Interviewer: What surface does this nanobody cover?

Designer: A mostly helical patch on the ancillary SecYEG translocon subunit from Pseudomonadota, possibly just one domain of that protein. It offers aromatic and aliphatic side chains, with some charged ones nearby. The structures and binding effects here are plausible, but all are computed rather than measured.

Interviewer: The target sequence is: MNEYETEEQQVAALKKWWKENSSTLIIGLLIGVSALYGWRYYAEQNNVHAVQASDLYMQIAQSVTLQTIDDKTLDINNKLINDYSDTPYAALSSLALAKYEYEKNNIENAAAQLELAIKHANEDTVKQIARLRLIRIYIEQKKYTEAETILNSEHDSAYDAQFAELKGDVYSAQGNLAQARVAYDEAIKLQGFSASKWLKLKRQNLGA

The starting nanobody is: EVQLVESGGGLVQAGGSLRLSCVASGIGANLFFMAWYRQPPGNERDWVATILGGVTAYADSVKGRFTVSRDNAKNTLYLQMNSLEPEDTATYYCWDALELIWGQGTLVTVSS

The predicted pose of the binder on its target:
Amino acid sequence: MNEYETEEQQVAALKKWWKENSSTLIIGLLIGVSALYGWRYYAEQNNVHAVQASDLYMQIAQSVTLQTIDDKTLDINNKLINDYSDTPYAALSSLALAKYEYEKNNIENAAAQLELAIKHANEDTVKQIARLRLIRIYIEQKKYTEAETILNSEHDSAYDAQFAELKGDVYSAQGNLAQARVAYDEAIKLQGFSASKWLKLKRQNLGA
Amino acid sequence: EVQLVESGGGLVQAGGSLRLSCVASGIGANLFFMAWYRQPPGNERDWVATILGGVTAYADSVKGRFTVSRDNAKNTLYLQMNSLEPEDTATYYCWDALELIWGQGTLVTVSS
Repeated sequence: MNEYETEEQQVAALKKWWKENSSTLIIGLLIGVSALYGWRYYAEQNNVHAVQASDLYMQIAQSVTLQTIDDKTLDINNKLINDYSDTPYAALSSLALAKYEYEKNNIENAAAQLELAIKHANEDTVKQIARLRLIRIYIEQKKYTEAETILNSEHDSAYDAQFAELKGDVYSAQGNLAQARVAYDEAIKLQGFSASKWLKLKRQNLGA
Repeated sequence: EVQLVESGGGLVQAGGSLRLSCVASGIGANLFFMAWYRQPPGNERDWVATILGGVTAYADSVKGRFTVSRDNAKNTLYLQMNSLEPEDTATYYCWDALELIWGQGTLVTVSS
């Protein structure tokens, strides 16, 4: 052991701190969810179902954050989907798992979770976020027909700029550069001064 | 990726007011499911307030004094803190419960 005792002591102390404080972080997340439940105390019976779903979602969120997905986590996700699909937490759980799967480079699993999120979304915001992410995954998989199917679906005008940018991405990936330029120009116009540097760079890379 | 940046913390006298901001940036940034937490010095991180869709909820210790709001055009979450007490001294964090990311925090010190 080289500077082992100092470096190993520092690493060991950090690992001990994480072990000791991961329970604290878990409790903190659960308290946050339970405090939503406490806000609902005087509306008691109507809120019990939603609070239960919220508690289950926070366990999923913790597992994704800590990168500790196991069979218990998957059972909780199945329970949310089967018993709590009337709450936003079922679709949110699928979004969280899709993020985990994507970060692990499990692209097919990430797509499957995004499809579940779309299927179970009962809030338009969650549905459209899942659609935007799924389009990106379909582009990576070169599944351009599947991406275009989503892009041609109706959406709230609040998402027009993001859909236009993704349409540009699909056209660019297909080599349809003229159409890609048109779609990117529309996205930039819709975002105005807020258009990202990355979007502008993608447009510039296509030329005139 | 989505990033969260809090601001607006500082030193304030008891009874005073302060407004914290949390700016969400990056592709896909949204304020659908957001929360404020605080970590008092030497203590655990405590929940303060949540907004999910259009519904807000508050911890009992801040109810009536703190108000969470958002400006979707600016992708900014706000925490208006009124009638501040020394017990409100903490580092305040915003958390995106959909993206599962934390901001870096902003320190609020309430003096007697």

Numbering is sequential along each chain, not by an antibody scheme. Each mutant is built on the best design so far, the parent. What happens to binding with Ile27→Val/Asn30→Lys/Phe33→Met in CDR1?

Designer: The binder's Ile27 grazes the target's Arg136, Asn30 rests on Ile129, and Phe33 sits against Tyr57, Met58, Tyr89 and Leu92. Predicted binding gets much weaker, and no reliable pose emerges. Losing the well-surrounded ring may matter, but the swaps can't be separated.

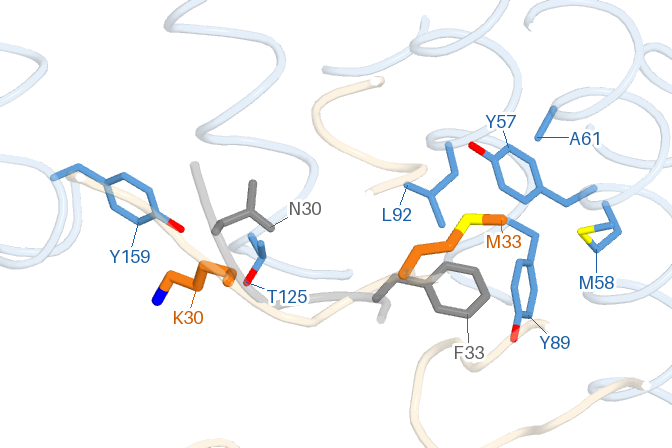
Phe33→Met and Asn30→Lys near Tyr57, Met58, Tyr89 and Leu92, with old side chains gray, new ones orange and target residues blue. Each close-up shows one of several predicted models, with close polar atoms joined by dashes; some don't hold up in repeat predictions, and the text doesn't count them.

Interviewer: In CDR3, Ala97 makes a backbone hydrogen bond to the target's Tyr57. Up, down or flat for Ala97→Phe?

Designer: Down, in the prediction. The bond survives, but the binder's Leu52 loses the target's Tyr89. The ring gains no steady contact, so its bulk may simply be awkward here.

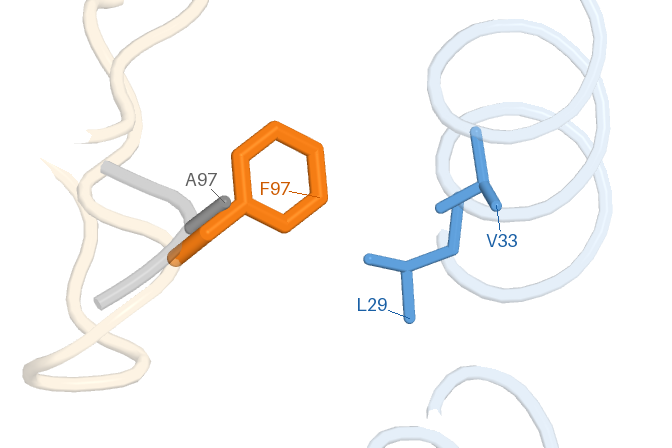
Ala97→Phe with the target's Leu29 and Val33.

Interviewer: Does a smaller step from that backbone-bonded alanine, Ala97→Thr, make a better or a worse binder?

Designer: A worse one, as modelled. The bond holds, but the pose shifts. The binder's Phe33 leaves Tyr57 for Pro88, Glu123 and Thr125, while its Phe32 loses Glu123 and Val126. Even a small branch here seems to displace CDR1.

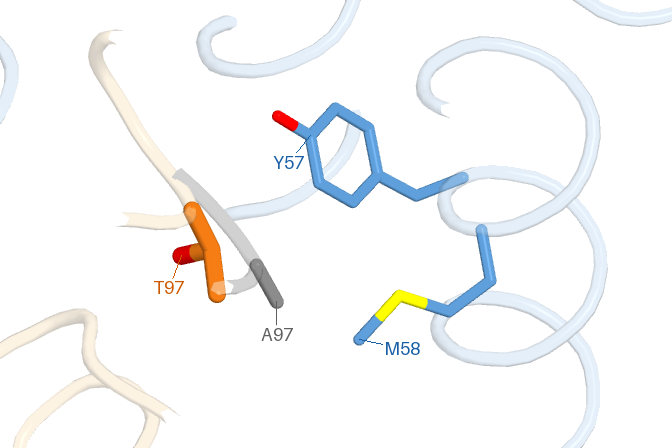
Ala97→Thr beside the target's Tyr57 and Met58.

Interviewer: Back to Phe33, lying against the target's Tyr57, Met58, Tyr89 and Leu92. Does Phe33→His outperform the parent?

Designer: No, it is predicted to underperform. The pose moves and Met58 drops out of contact. A smaller, more polar ring probably suits these hydrophobic neighbours less well.

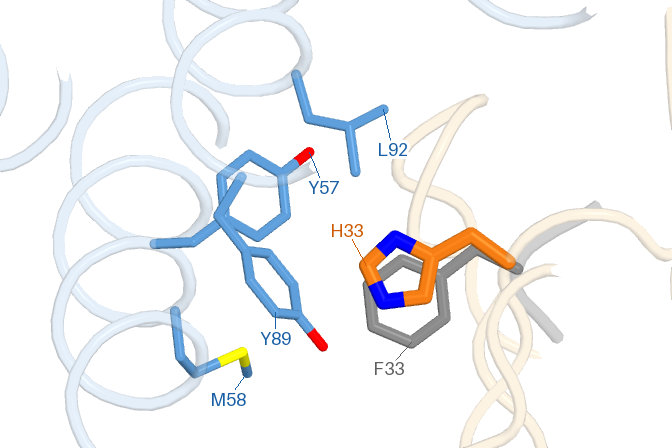
Phe33→His among the target's Tyr57, Met58, Tyr89 and Leu92.

Interviewer: What happens in the Thr56→Ile/Ala97→Gly/Leu98→Ile mutant?

Designer: Thr56 in CDR2 has no steady target contact, Ala97 has its bond to Tyr57, and Leu98 in CDR3 lies on the target's Leu92, Leu95 and Ile129. Predicted binding goes up, making this the parent. In a shifted pose, Ile56 stays unengaged, Gly97 keeps the bond and Ile98 loses Leu95. Glycine might let the loop settle more comfortably, but no swap can be credited alone.

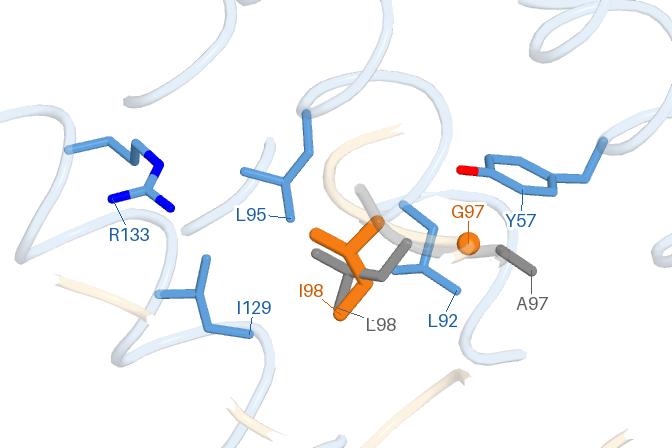
Leu98→Ile and Ala97→Gly with the target's Tyr57, Leu92, Leu95 and Ile129.

Interviewer: Gly97 now holds the bond to Tyr57, and nearby Leu100 covers the target's Ala61 and Val64. Would Gly97→Asn/Leu100→Ile help or hurt?

Designer: The prediction is that it hurts. The pose changes, Asn97 loses the bond, Ile100 moves over to the target's Lys99, and the binder's Trp95 leaves Met58. Either added bulk or altered branching could be unseating CDR3.

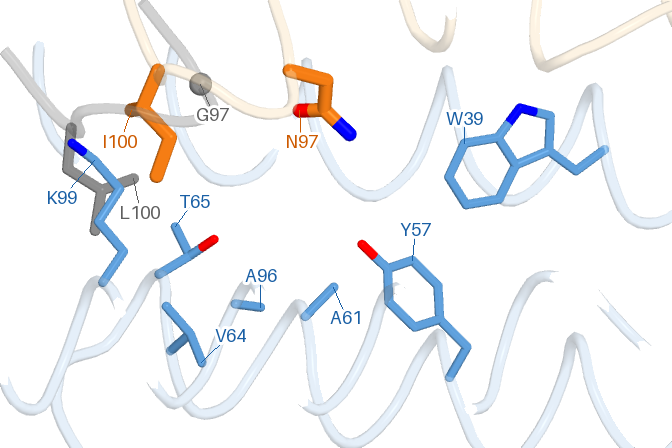
Gly97→Asn and Leu100→Ile near the target's Tyr57, Ala61, Val64 and Lys99.

Interviewer: In this parent, Phe33 touches the target's Tyr57 and Leu92, and Ile98 touches Leu92 and Ile129. What if we go with Phe33→Tyr/Ile98→Leu?

Designer: Computed binding improves, and both swaps are carried forward. The pose adjusts, with Tyr33 keeping the same partners and Leu98 regaining Leu95. Leucine branches farther from the backbone, which may give it better reach, though the tyrosine could also contribute.

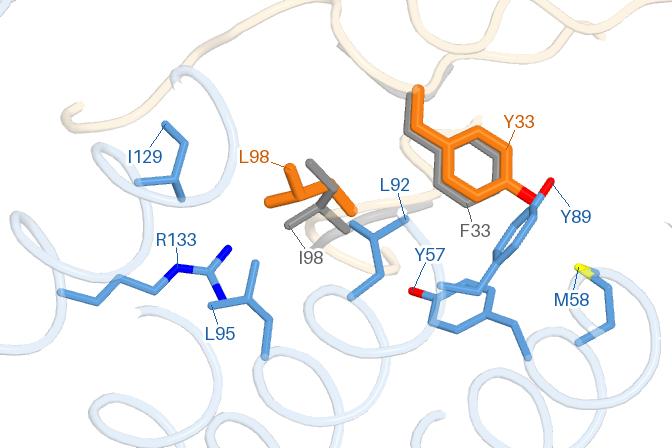
Phe33→Tyr and Ile98→Leu with the target's Tyr57, Leu92, Leu95 and Ile129.

Interviewer: CDR1's Phe32 rests on the target's Glu123, Thr125 and Val126. Up, down or flat for Phe32→Glu?

Designer: Sharply down, by prediction. Glu32 puts a negative charge near Glu123, and the pose shifts. The binder's Tyr33 leaves Tyr57 to touch Pro88 and hydrogen-bond with Glu123, while Asn30 loses Ile129 and Leu98 loses Leu95. Repulsion and the missing ring probably both count.

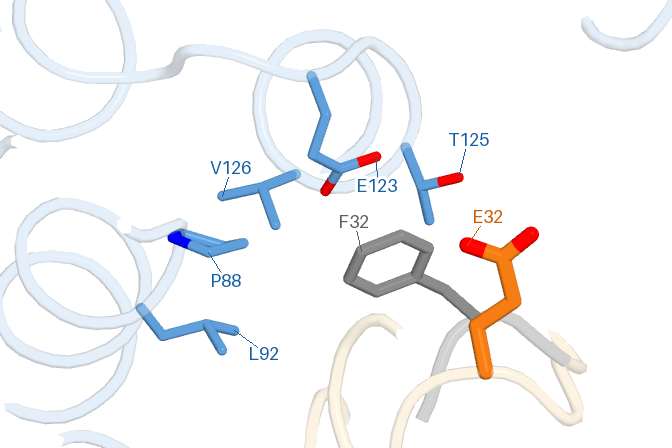
Phe32→Glu beside the target's Glu123, Thr125 and Val126.

Interviewer: The parent's Tyr33 sits on the target's Tyr57 and Leu92. Better or worse with Tyr33→Leu?

Designer: Worse, in the model. The binder shifts, and leucine keeps only Tyr57. Being hydrophobic is apparently not enough, since the shorter side chain no longer spans this spot.

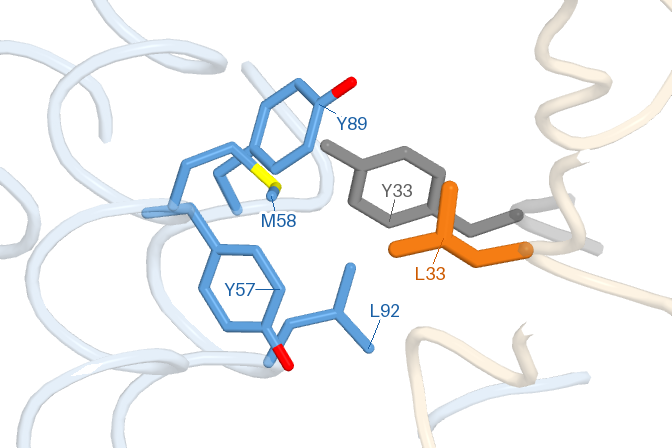
Tyr33→Leu with the target's Tyr57, Met58, Tyr89 and Leu92.

Interviewer: Val55 in CDR2 initially touches the target's Trp39, but has no steady partner in this parent. Does Val55→Ser outperform it?

Designer: Yes, it is predicted to, and it becomes the parent. The pose shifts, but serine has no steady partner either, so the contacts don't explain the gain. Perhaps a small polar residue suits the loop better.

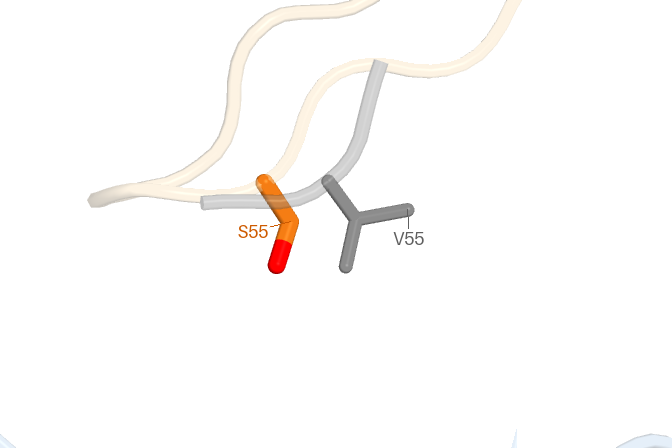
Val55→Ser, with no target residue close enough to be drawn.

Interviewer: What happens in the Ile27→Val/Tyr33→Pro/Leu52→Phe mutant?

Designer: Ile27 skims the target's Arg136, Tyr33 now meets Tyr57, Tyr89 and Leu92, and CDR2's Leu52 lies on Pro88 and Tyr89. Expected binding falls steeply. In the altered pose, Val27 is unengaged, Pro33 keeps only Leu92, and Phe52 trades Tyr89 for Leu92 and Val126. The binder's Phe32 loses Glu123 and Leu98 loses Leu92. Removing one ring and adding another nearby may spoil the fit.

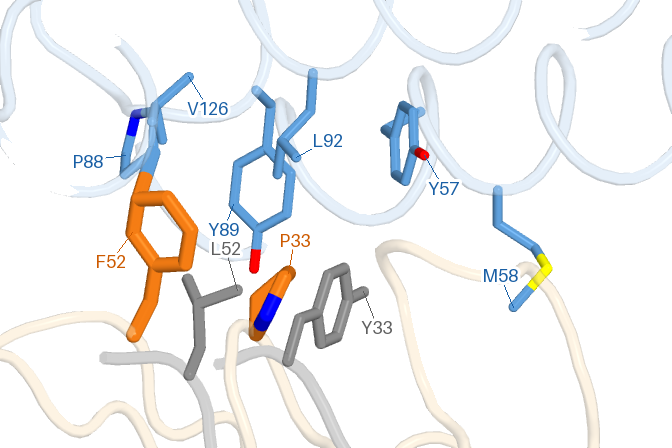
Tyr33→Pro and Leu52→Phe near the target's Tyr57, Pro88, Tyr89, Leu92 and Val126.

Interviewer: Phe32 covers the target's Glu123, Thr125 and Val126, and Leu100 covers Ala61, Val64 and Ala96. Would Phe32→Ser/Leu100→Ala help or hurt?

Designer: It hurts predicted binding badly, leaving no trustworthy pose. Both swaps strip away nonpolar surface, likely loosening separate parts of the interface, though their shares are unknown.

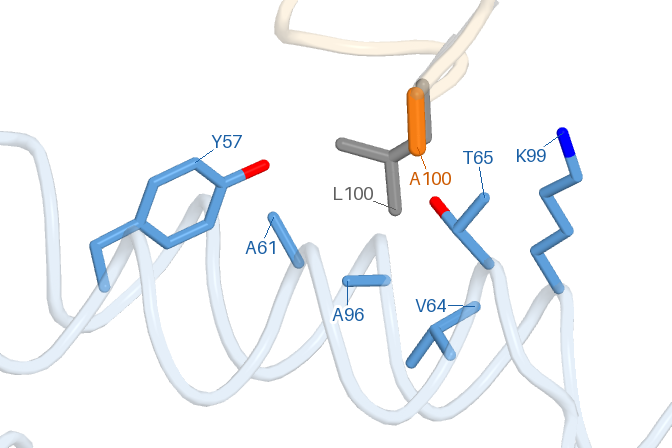
Leu100→Ala laid onto the parent's pose, near the target's Ala61, Val64 and Ala96.

Interviewer: Tyr33 lies on the target's Tyr57, Tyr89 and Leu92, and Leu52 on Pro88 and Tyr89. What if we go with Tyr33→Phe/Leu52→Tyr?

Designer: Modelled binding gets far weaker. The pose moves, both positions lose Tyr89, and Tyr52 reaches Leu92 and Glu123. The binder's Leu98 comes off Leu92 and Leu95, and Phe32 off Val126. A ring at 52 may intrude, but the missing hydroxyl at 33 could be enough.

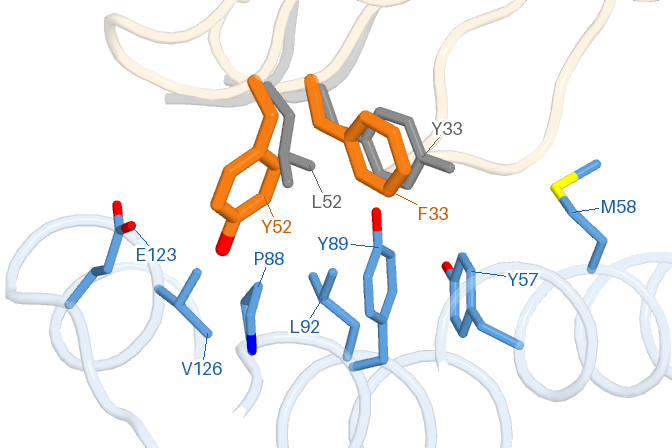
Tyr33→Phe and Leu52→Tyr with the target's Tyr57, Pro88, Tyr89, Leu92 and Glu123.

Interviewer: Asn30 only brushes the target's Ile129, while Tyr33 has its usual partners. Up, down or flat for Asn30→Phe/Tyr33→Asp?

Designer: Far down, according to the prediction, with no dependable pose. A short, charged aspartate is probably a poor match for Tyr57, Tyr89 and Leu92, although Phe30 may share the blame.

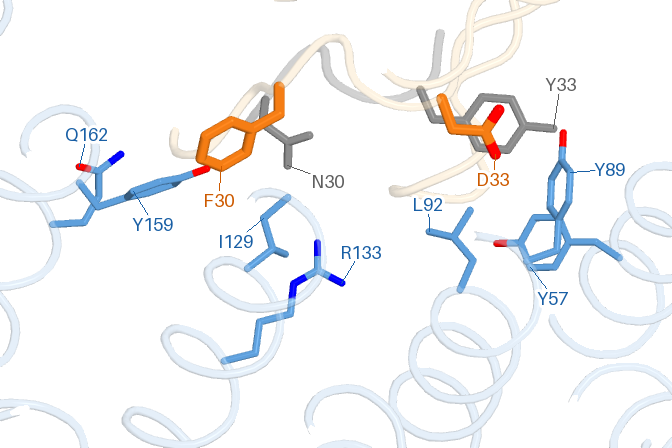
Asn30→Phe and Tyr33→Asp near the target's Tyr57, Tyr89, Leu92 and Ile129.

Interviewer: Take that same tyrosine together with CDR3's Ile101, which grazes the target's Lys99. Better or worse with Tyr33→Gln/Ile101→Val?

Designer: A much worse binder, as computed. Gln33 only skims the tyrosine's partners, Val101 has no steady contact, and Leu98 loses Leu95. The binder's Trp95 gains Tyr57 and Ala61, and its Tyr37 gains Met58, without compensating. Glutamine probably lacks the broad face needed, though it isn't changed alone.

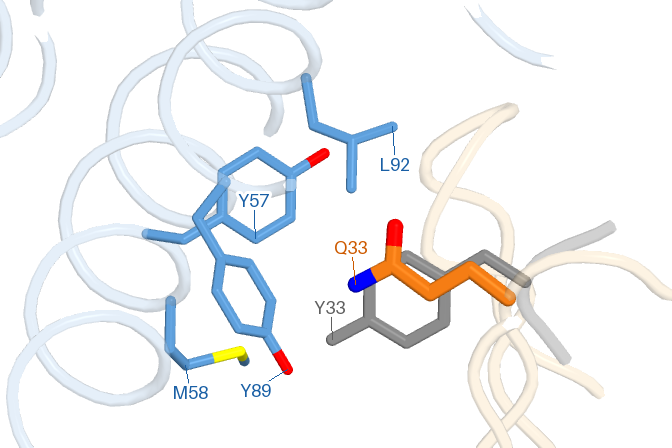
Tyr33→Gln among the target's Tyr57, Met58, Tyr89 and Leu92.

Interviewer: Does Tyr33→Phe by itself, at that spot against Tyr57, Tyr89 and Leu92, outperform the parent?

Designer: No, it is predicted to underperform by a wide margin. The pose shifts and Tyr89 is lost, while the binder's Arg45 and Trp102 pick up the target's Trp17 and Trp18. This isolates the hydroxyl as important in this parent. It shows no steady hydrogen bond, so the contacts only partly explain the drop; it may help position the ring.

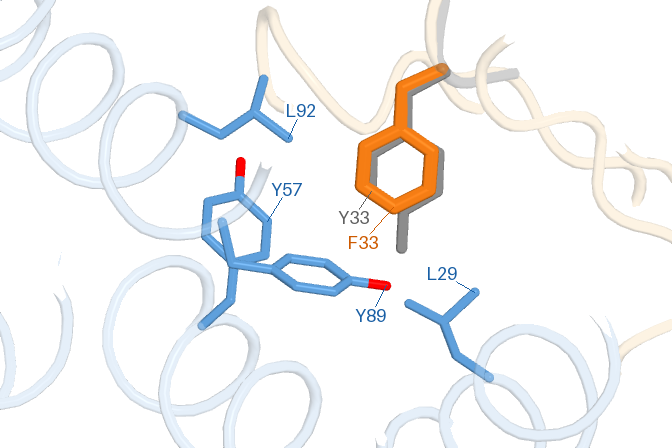
Tyr33→Phe with the parent laid onto the new pose, near the target's Tyr57, Tyr89 and Leu92.

Interviewer: Gly54 in CDR2 has no steady target contact. What happens in the Gly54→Asp mutant?

Designer: Predicted binding stays about put, and the parent is kept. Aspartate makes no steady contact either, so its charge probably sits harmlessly in solvent.

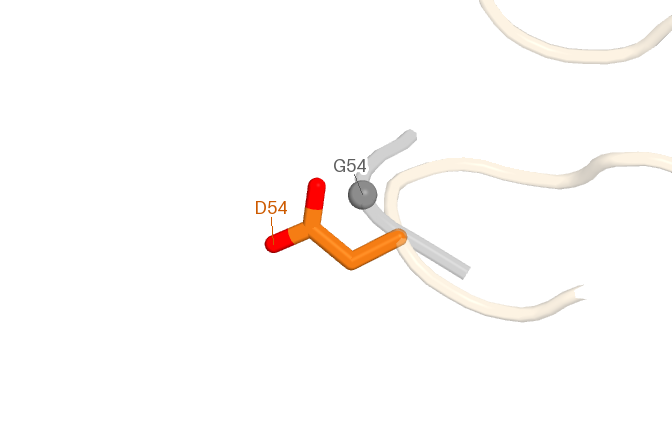
Gly54→Asp, with no target residue near enough to be drawn.

Interviewer: Would Ala29→Pro/Phe32→Tyr/Gly97→Ala help or hurt?

Designer: Ala29 in CDR1 is unengaged, Phe32 rests on the target's Glu123, Thr125 and Val126, and Gly97 bonds to Tyr57. The model says it hurts greatly. Ala97 keeps the bond, but the pose shifts, and neither Pro29 nor Tyr32 has a steady contact. The binder's Tyr33 leaves Tyr57 for Val126 and a hydrogen bond to Glu123, while Leu98 loses Leu95 and Leu100 loses Ala61. Proline's rigidity, the added hydroxyl or the restored methyl could each contribute.

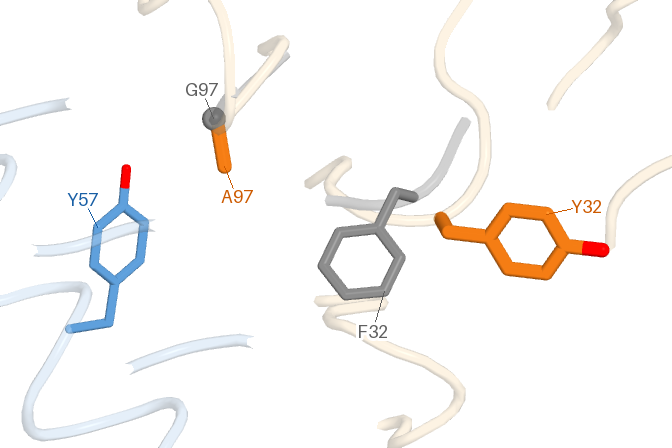
Phe32→Tyr and Gly97→Ala with the parent laid onto the new pose, beside the target's Tyr57.

Interviewer: Which design comes out best overall?

Designer: The one carrying Phe33→Tyr/Val55→Ser/Thr56→Ile/Ala97→Gly. Its predicted binding is far better than the start's, and its interface is modelled with confidence.

Its sequence is: EVQLVESGGGLVQAGGSLRLSCVASGIGANLFYMAWYRQPPGNERDWVATILGGSIAYADSVKGRFTVSRDNAKNTLYLQMNSLEPEDTATYYCWDGLELIWGQGTLVTVSS

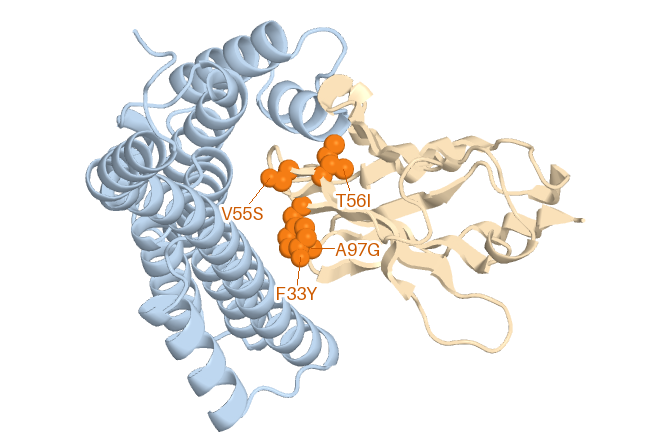
The whole final complex, with the target pale blue, the binder pale orange and side chains that differ from the start as orange spheres.

Interviewer: So what does this target want from a binder?

Designer: The predictions favor aromatic residues in CDR1: Phe32 over the target's Glu123, Thr125 and Val126, and specifically tyrosine at 33 against Tyr57, Tyr89 and Leu92. In CDR2 they favor serine at 55, away from the contacts, and retain Leu52 on Pro88 and Tyr89.

In CDR3, the best design has tiny Gly97 bonding through its backbone to Tyr57, Leu98 on Leu92, Leu95 and Ile129, and Leu100 on Ala61, Val64 and Ala96. The binder's Trp95 rests on Met58, and its Glu99 makes a salt bridge with Arg133 and a backbone hydrogen bond to Lys99, though neither position is ever varied.

They argue against negative charge at 32, smaller side chains at 33 and bulk at 97. Rings at 52 and replacements for Leu100 also look unfavorable, but that evidence comes only from combined swaps.